A phenylalanine on a strand of the target, a bacterial clan AA aspartic protease, lay against two binding loops of the starting nanobody. All structures and effects described here were computed, and none was measured by experiment.

Target: MGLVTAKIQLKNPRESSLRPVEVEALADSGAVHLCIPKHVQLQLDLDEIDRKEVTLADGSKKKVPYVGPIEVRFKNRVGFTGALVMGDQTLLGAIPMEDMDLVITPRDRKPDINPESPNIATSIVK

Starting nanobody: DVQLVESGGGLVQAGGSLRLSCAASGFIFRNTIFYWGRQAPGKGREWVSGIANENGNTAYASSVKGRFTISRDNAKNTLYLQMNNLKPEDTALYYCAKSTWDIDNDEEYWGQGTQVTVSS

The two are predicted to dock like this:
């Protein structure tokens, strides 16, 4: 999934004095998590909350920082998630897309709000 | 006028539980992102938890995850924080907040707070 992008906004809710940032994210249904470059982590002053093992394209495994919490916004949808710190490009993976109930429309090949979901949906508190 | 009024604080022994409430008025509740924050004596304000306006997705500070649960009741315009297994370090003034999320206008409005005191 190489060419589907979306402008998303990211905020560190722990640091109210830091302004949200807008990034161009690649929508990638093959990825699981939100992924952000190191410079985005530093700009938002995001804390490492875990380290997660990822499998690289060559089959090798690497532990990368998992940072958060991150408040993510796209259009009128908002979600909270963590992110892997890796790569040089923001990736919008399956978890944040499900958290915000987004789909990739076949006609436009763009992320959009799921038309089958009402504006307000209550999920089970985790 | 925007109003956020916290209640439910009090004195509780370590290991105990409390449920805080935040009654909201003056804005459209169901479209609003809410936070709980706290401020211990002599310390700065600490973000505790947040709940999104869609799907009820939530997040927690690491110091409270697994013990605290944020929730909302859109019919009653009320935000809640269920606090279990309380510890003395949870002693603080707890307050709720709403955020008007816009990259150009990132305003937060905070309530006056409700005191939680946890004795050992």
């Amino acid at each position: 999934m190489g060419l589907v992008t979306a402008k998303i906004q990211l905020k560190n809710p722990r640091e109210s004095s830091l302004r949200p940032v807008e990034v161009e994210a690649l929508a990638d249904s093959g990825a699981v998590h939100l992924c952000i470059p190191k410079h985005v982590q530093l700009q938002l002053d995001l804390d490492e909350i875990d380290r997660k093992e990822v499998t690289l394209a060559d089959g090798s495994k690497k532990k990368v920082p998992y940072v958060g919490p991150i408040e993510v916004r796209f259009k009128n949808r908002v979600g909270f998630t963590g992110a892997l710190v890796m790569g040089d490009q923001t990736l919008l993976g399956a978890i944040p897309m499900e958290d915000m109930d987004l789909v990739i429309t076949p006609r436009d090949r763009k992320p959009d709000i799921n038309p089958e979901s009402p504006n307000i949906a209550t999920s089970i508190v985790k | 006028d925007v109003q956020l009024v916290e209640s439910g604080g009090g004195l509780v022994q370590a290991g105990g539980s409390l449920r805080l409430s935040c009654a909201a008025s003056g804005f459209i509740f169901r479209n609003t992102i809410f936070y709980w924050g706290r401020q211990a004596p002599g310390k700065g304000r600490e973000w505790v938890s947040g709940i999104a306006n869609e799907n009820g997705n939530t997040a927690y500070a690491s110091s409270v995850k697994g013990r605290f649960t944020i929730s909302r009741d859109n019919a009653k315009n009320t935000l809640y924080l269920q606090m279990n297994n309380l510890k003395p370090e949870d002693t603080a003034l707890y307050y709720c907040a709403k955020s008007t999320w816009d990259i150009d206008n990132d305003e937060e409005y905070w309530g006056q707070g409700t005191q939680v005191t946890v004795s050992s």

Numbering is sequential along each chain. That phenylalanine, Phe80, met binder Ile33, Ala52, Asn57 and Ala59, while CDR3 covered target Lys11, Pro20, Glu71 and Arg73. The starting nanobody was the first reference, the running best on which each design was built and judged.

## Design 1: positions 59 and 101

Ala59 to His with Trp101 to Tyr was predicted to diminish binding greatly. In CDR3, Trp101 had lain against target Gln9, Lys11, Pro20 and Arg73 and hydrogen-bonded to Glu71. No reliable complex emerged. Tyrosine may have covered too little, or histidine in CDR2 may have crowded target Phe80.

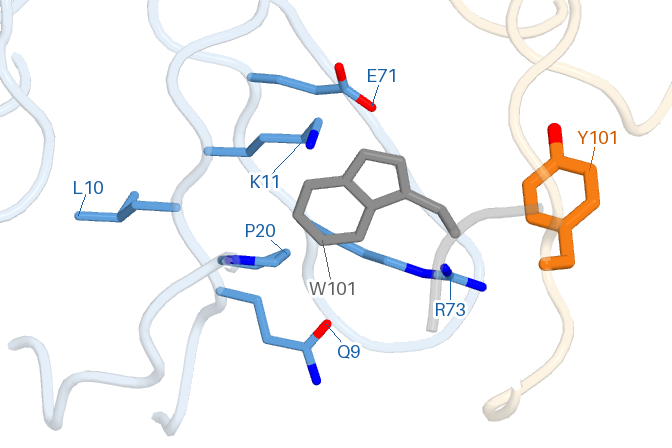
Trp101 to Tyr overlaid on the reference pose, with the old side chain gray, the new orange, and target residues including Lys11 and Glu71 blue. The close-ups each come from a single predicted structure, whose polar contacts are dashed; the description keeps to bonds found in a majority of the models.

## Design 2: position 54

Glu54 to Met ranked far worse. This CDR2 glutamate had only grazed target Ile120 and Ala121, so its contacts did not explain why the variant could not be placed with confidence.

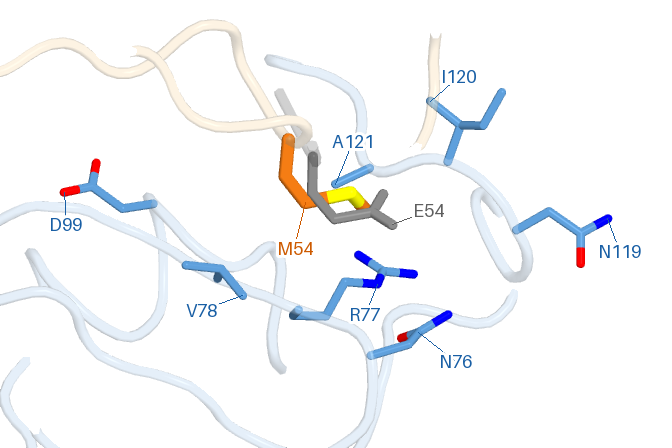
Glu54 to Met near target Ile120 and Ala121.

## Design 3: positions 50, 106 and 108

Predicted binding was much weaker with Gly50 to Thr, Asp106 to Glu and Glu108 to Arg, and the pose was uncertain. In CDR3, Asp106 had formed a salt bridge with target Lys11, with Glu108 nearby. Arginine might repel that lysine, although threonine also added bulk near target Phe80.

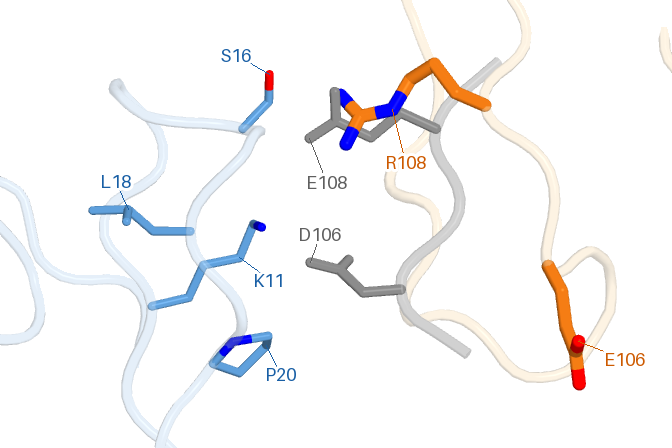
Glu108 to Arg and Asp106 to Glu on the reference pose, near target Lys11 and Ser16.

## Design 4: position 33

Ile33 to Pro was predicted to be severely damaging. The CDR1 isoleucine had rested on target Val78 and Phe80. Proline restricts the backbone and lacks an amide hydrogen, so a distorted loop could explain the absence of a dependable pose.

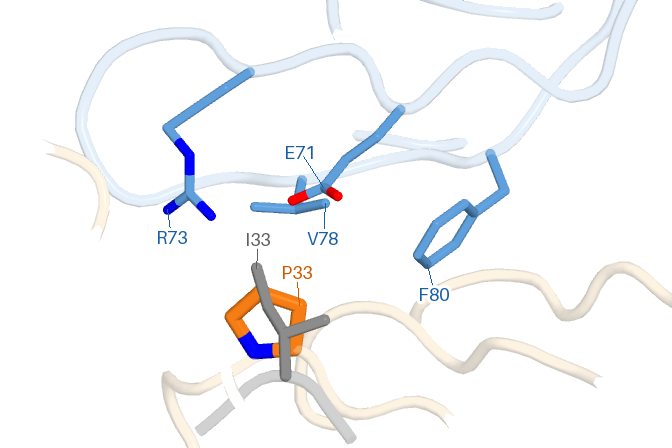
Ile33 to Pro beside target Val78 and Phe80.

## Design 5: positions 50 and 103

Gly50 to Tyr with Ile103 to Gln came out far behind in the prediction, without a clear binding mode. Tyrosine may not have fitted near target Phe80, but the design also replaced the CDR3 isoleucine that had touched target Gln9.

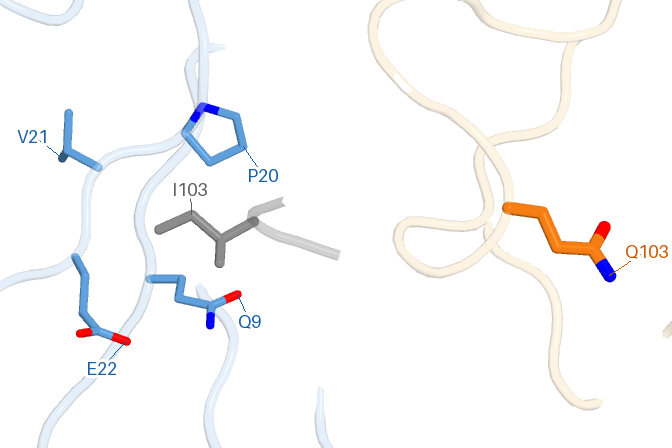
Ile103 to Gln on the reference pose, near target Gln9 and Pro20.

## Design 6: positions 55 and 57

Asn55 to Gly with Asn57 to Ser was predicted to boost binding, and this design became the reference. In CDR2, Gly55 gave up a backbone hydrogen bond to target Ser123. Ser57 kept the bond to the backbone of target Phe80 and settled against Gly79.

Elsewhere, binder Tyr35 reached target Pro13, binder Asn53 bonded to the backbone of target Asn76, and binder Glu108 gained a salt bridge with target Lys11. Together, the smaller residues may have let the nanobody sit better.

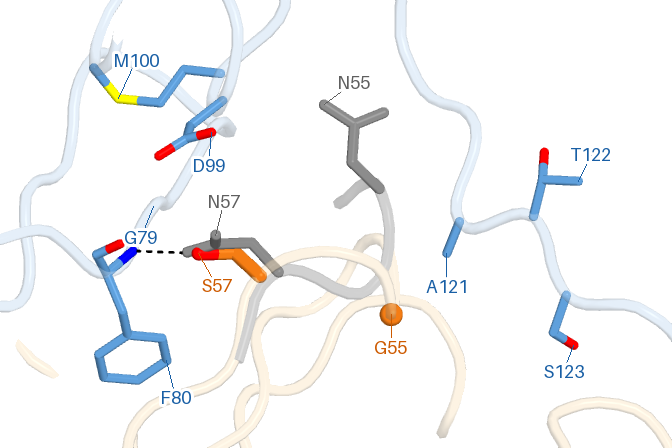
Asn57 to Ser and Asn55 to Gly near target Gly79, Phe80 and Ser123.

## Design 7: positions 30 and 33

Arg30 to Val with Ile33 to Gln ranked about level and was not kept. These CDR1 replacements lost contact with target Ala121 and Phe80, respectively, though Gln33 still touched target Val78. CDR3 gained some polar bonds and lost others, perhaps an even trade.

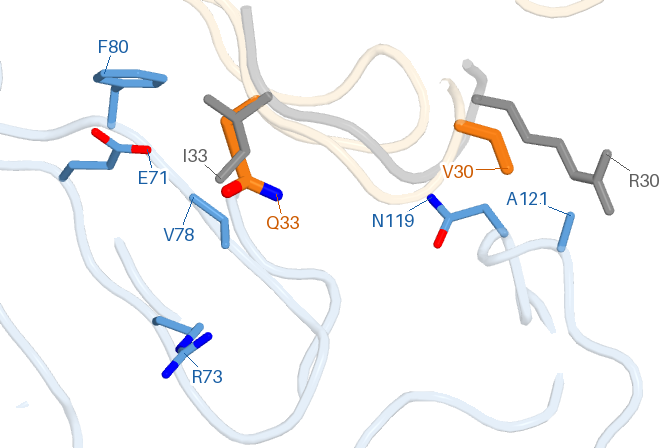
Ile33 to Gln and Arg30 to Val near target Val78, Phe80 and Ala121.

## Design 8: positions 52, 106 and 108

Combining Ala52 to Tyr, Asp106 to Ala and Glu108 to Thr sharply weakened predicted binding and left no trustworthy pose. Ala52 in CDR2 had nestled against target Val78 and Phe80, where a ring might clash. Losing the salt bridge from binder Glu108 was another possible cost.

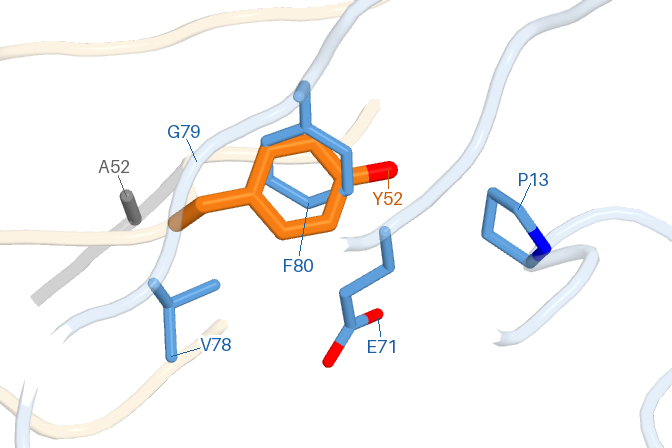
Ala52 to Tyr on the reference pose, beside target Val78 and Phe80.

## Design 9: position 35

Tyr35 to Ile ranked far worse, with no convincing complex. This CDR1 tyrosine had touched target Pro13 and Phe80 and hydrogen-bonded to Glu71. Isoleucine, shorter and without a hydroxyl, probably could not span these partners.

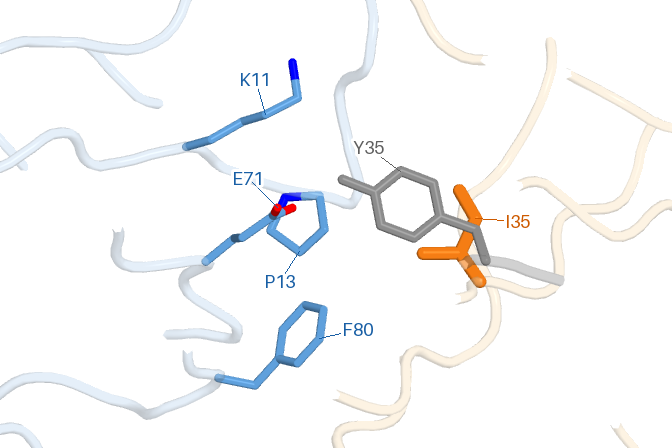
Tyr35 to Ile among target Pro13, Glu71 and Phe80.

## Design 10: position 108

Glu108 to Val was predicted to be tolerated, with no real gain, so the reference stayed. Valine lost the salt bridge and only brushed target Lys11 and Ser16. That charge pair therefore seemed dispensable, and an unlikely sole cause of the result in design 8.

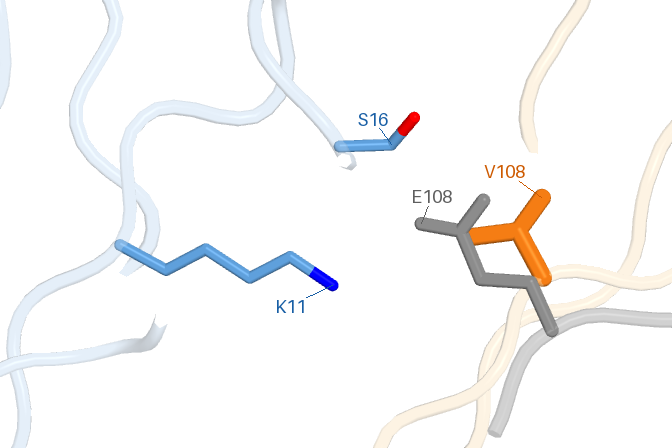
Glu108 to Val near target Lys11 and Ser16.

## Design 11: position 50

With Gly50 to Phe, the nanobody fell far behind in the prediction and could not be reliably positioned. This CDR2 glycine had scarcely met target Phe80, yet every design that enlarged it fared badly, suggesting little room for a side chain.

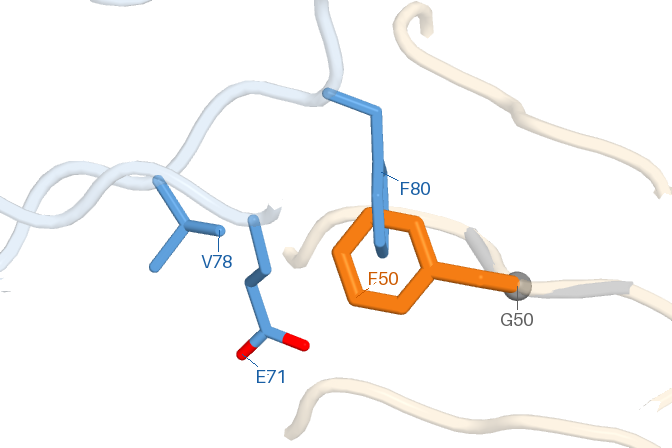
Gly50 to Phe on the reference pose, near target Glu71 and Phe80.

## Design 12: positions 33, 101 and 106

Ile33 to Thr, Trp101 to Leu and Asp106 to Asn together came out ahead in the prediction and formed the new reference. Thr33 kept contact with target Phe80. Leu101 held most of tryptophan's target partners, exchanging Gln9 for Val78.

Whereas Asp106 had only skimmed target Pro20, Asn106 lay against target Arg19 and Pro20 and bonded to the backbone of Ser16 and Leu18. Its amide can donate hydrogen bonds to backbone carbonyls, which charged aspartate cannot, but no replacement was tested alone.

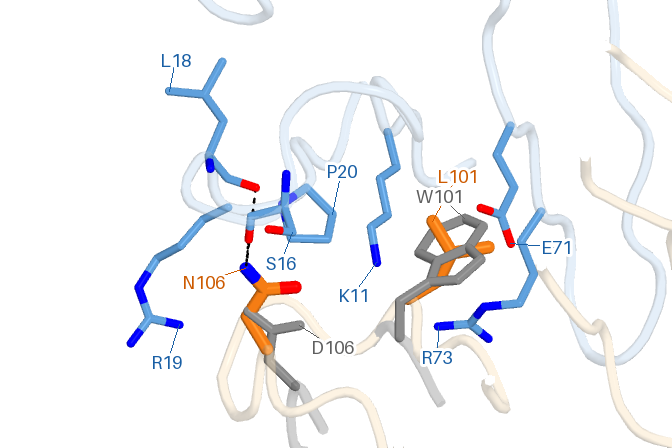
Trp101 to Leu and Asp106 to Asn near target Ser16, Leu18, Pro20 and Arg73.

## Design 13: positions 33, 35 and 108

Thr33 to Leu, Tyr35 to Lys and Glu108 to Tyr were jointly predicted to be very damaging, leaving the pose unresolved. Losing Tyr35 was a plausible cause, given design 9, and lysine would also bring positive charge near target Lys11.

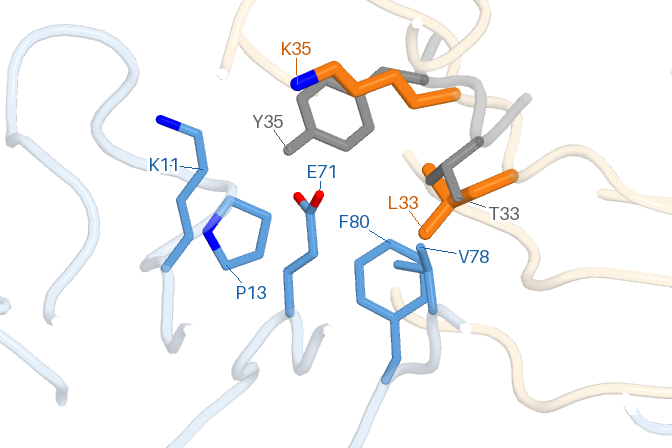
Thr33 to Leu and Tyr35 to Lys near target Lys11, Glu71 and Phe80.

## Design 14: position 33

Thr33 to Lys made predicted binding far weaker, with no credible pose. A long, charged side chain probably suited the nonpolar surface of target Phe80 poorly, where compact threonine had fitted.

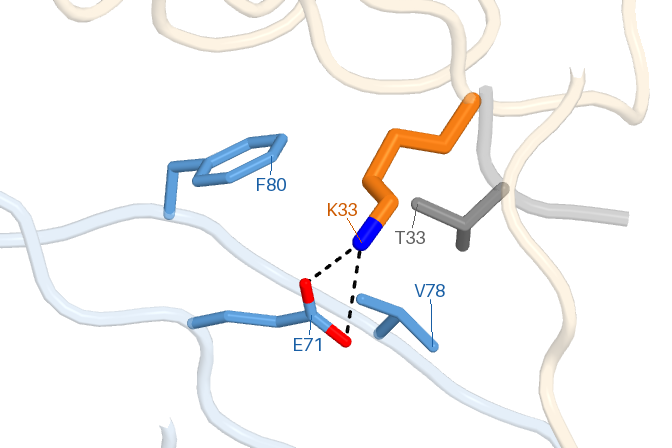
Thr33 to Lys beside target Val78 and Phe80.

## Design 15: positions 57, 103 and 106

The design carrying Ser57 to Met, Ile103 to Trp and Asn106 to Phe ranked much worse and lacked a reliable placement. Ser57 and Asn106 had both bonded to the target backbone, a role their nonpolar replacements were unlikely to fill. Tryptophan may also have crowded target Pro20 and Glu22.

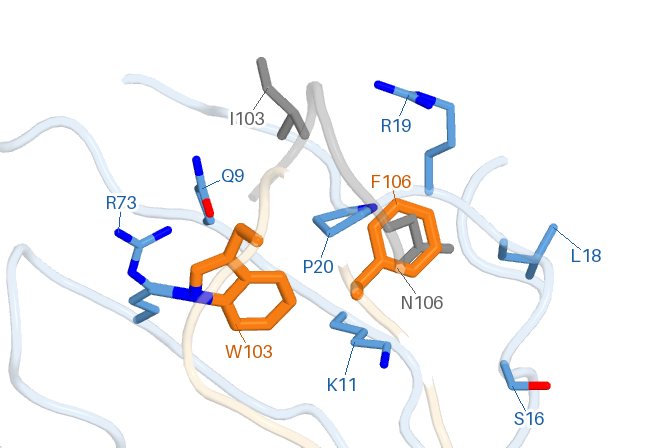
Asn106 to Phe and Ile103 to Trp near target Ser16, Leu18 and Pro20.

## Design 16: position 101

Leu101 to Trp was predicted to be advantageous and was kept. The restored ring left target Val78 but added Gln9, Leu10 and Val72 and hydrogen-bonded to Glu71. Binder Tyr35 gained a bond to target Lys11, while binder Ser99 and Thr100 lost theirs to target Glu71 and Lys11, respectively. Design 12 had thus probably improved despite its leucine.

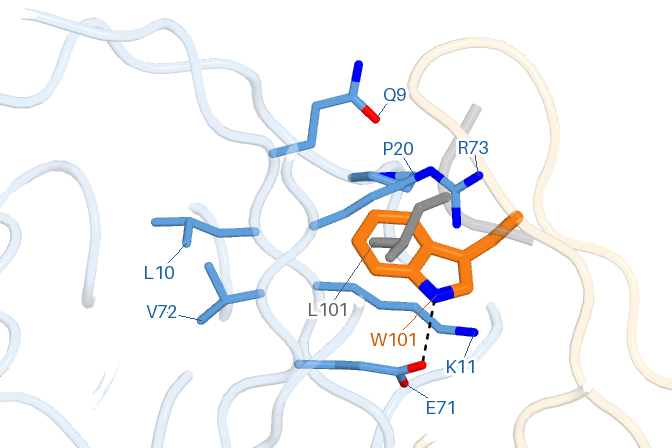
Leu101 to Trp among target Gln9, Lys11, Glu71 and Arg73.

## What the predictions favored

Design 16 was the overall best, with predicted binding far stronger than at the start and a confidently modelled interface. It carried Ile33 to Thr, Asn55 to Gly, Asn57 to Ser and Asp106 to Asn.

Final nanobody: DVQLVESGGGLVQAGGSLRLSCAASGFIFRNTTFYWGRQAPGKGREWVSGIANEGGSTAYASSVKGRFTISRDNAKNTLYLQMNNLKPEDTALYYCAKSTWDIDNNEEYWGQGTQVTVSS

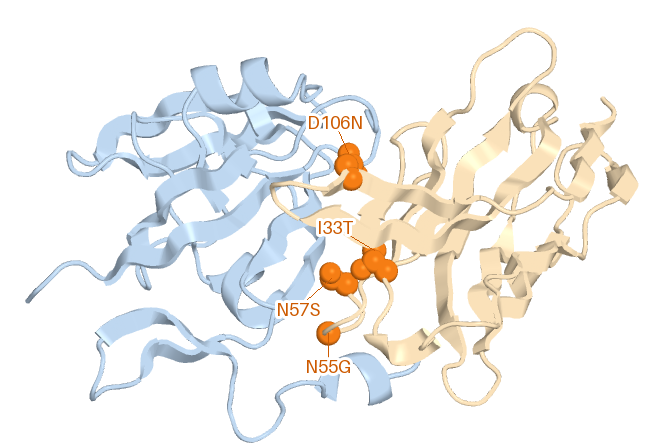
The final complex, with the target pale blue, the binder pale orange and side chains that differ from the start as orange spheres.

The predictions favored aromatics able to hydrogen-bond, binder Tyr35 and Trp101, around target Lys11 and Glu71. Framework Trp47, never varied, covered target Pro13, Arg14 and Pro69. Near target Phe80 they favored compact binder residues: Thr33, Gly50, Ala52 and Ala59. Short polar Ser57 and Asn106 suited the target backbone, though both, like Gly55 and Thr33, arrived only in combinations.

The salt bridge from binder Glu108 appeared optional. The replacements to avoid were those that removed Tyr35, added bulk at Gly50, put proline or lysine at position 33 or, for reasons the contacts left open, put methionine at position 54.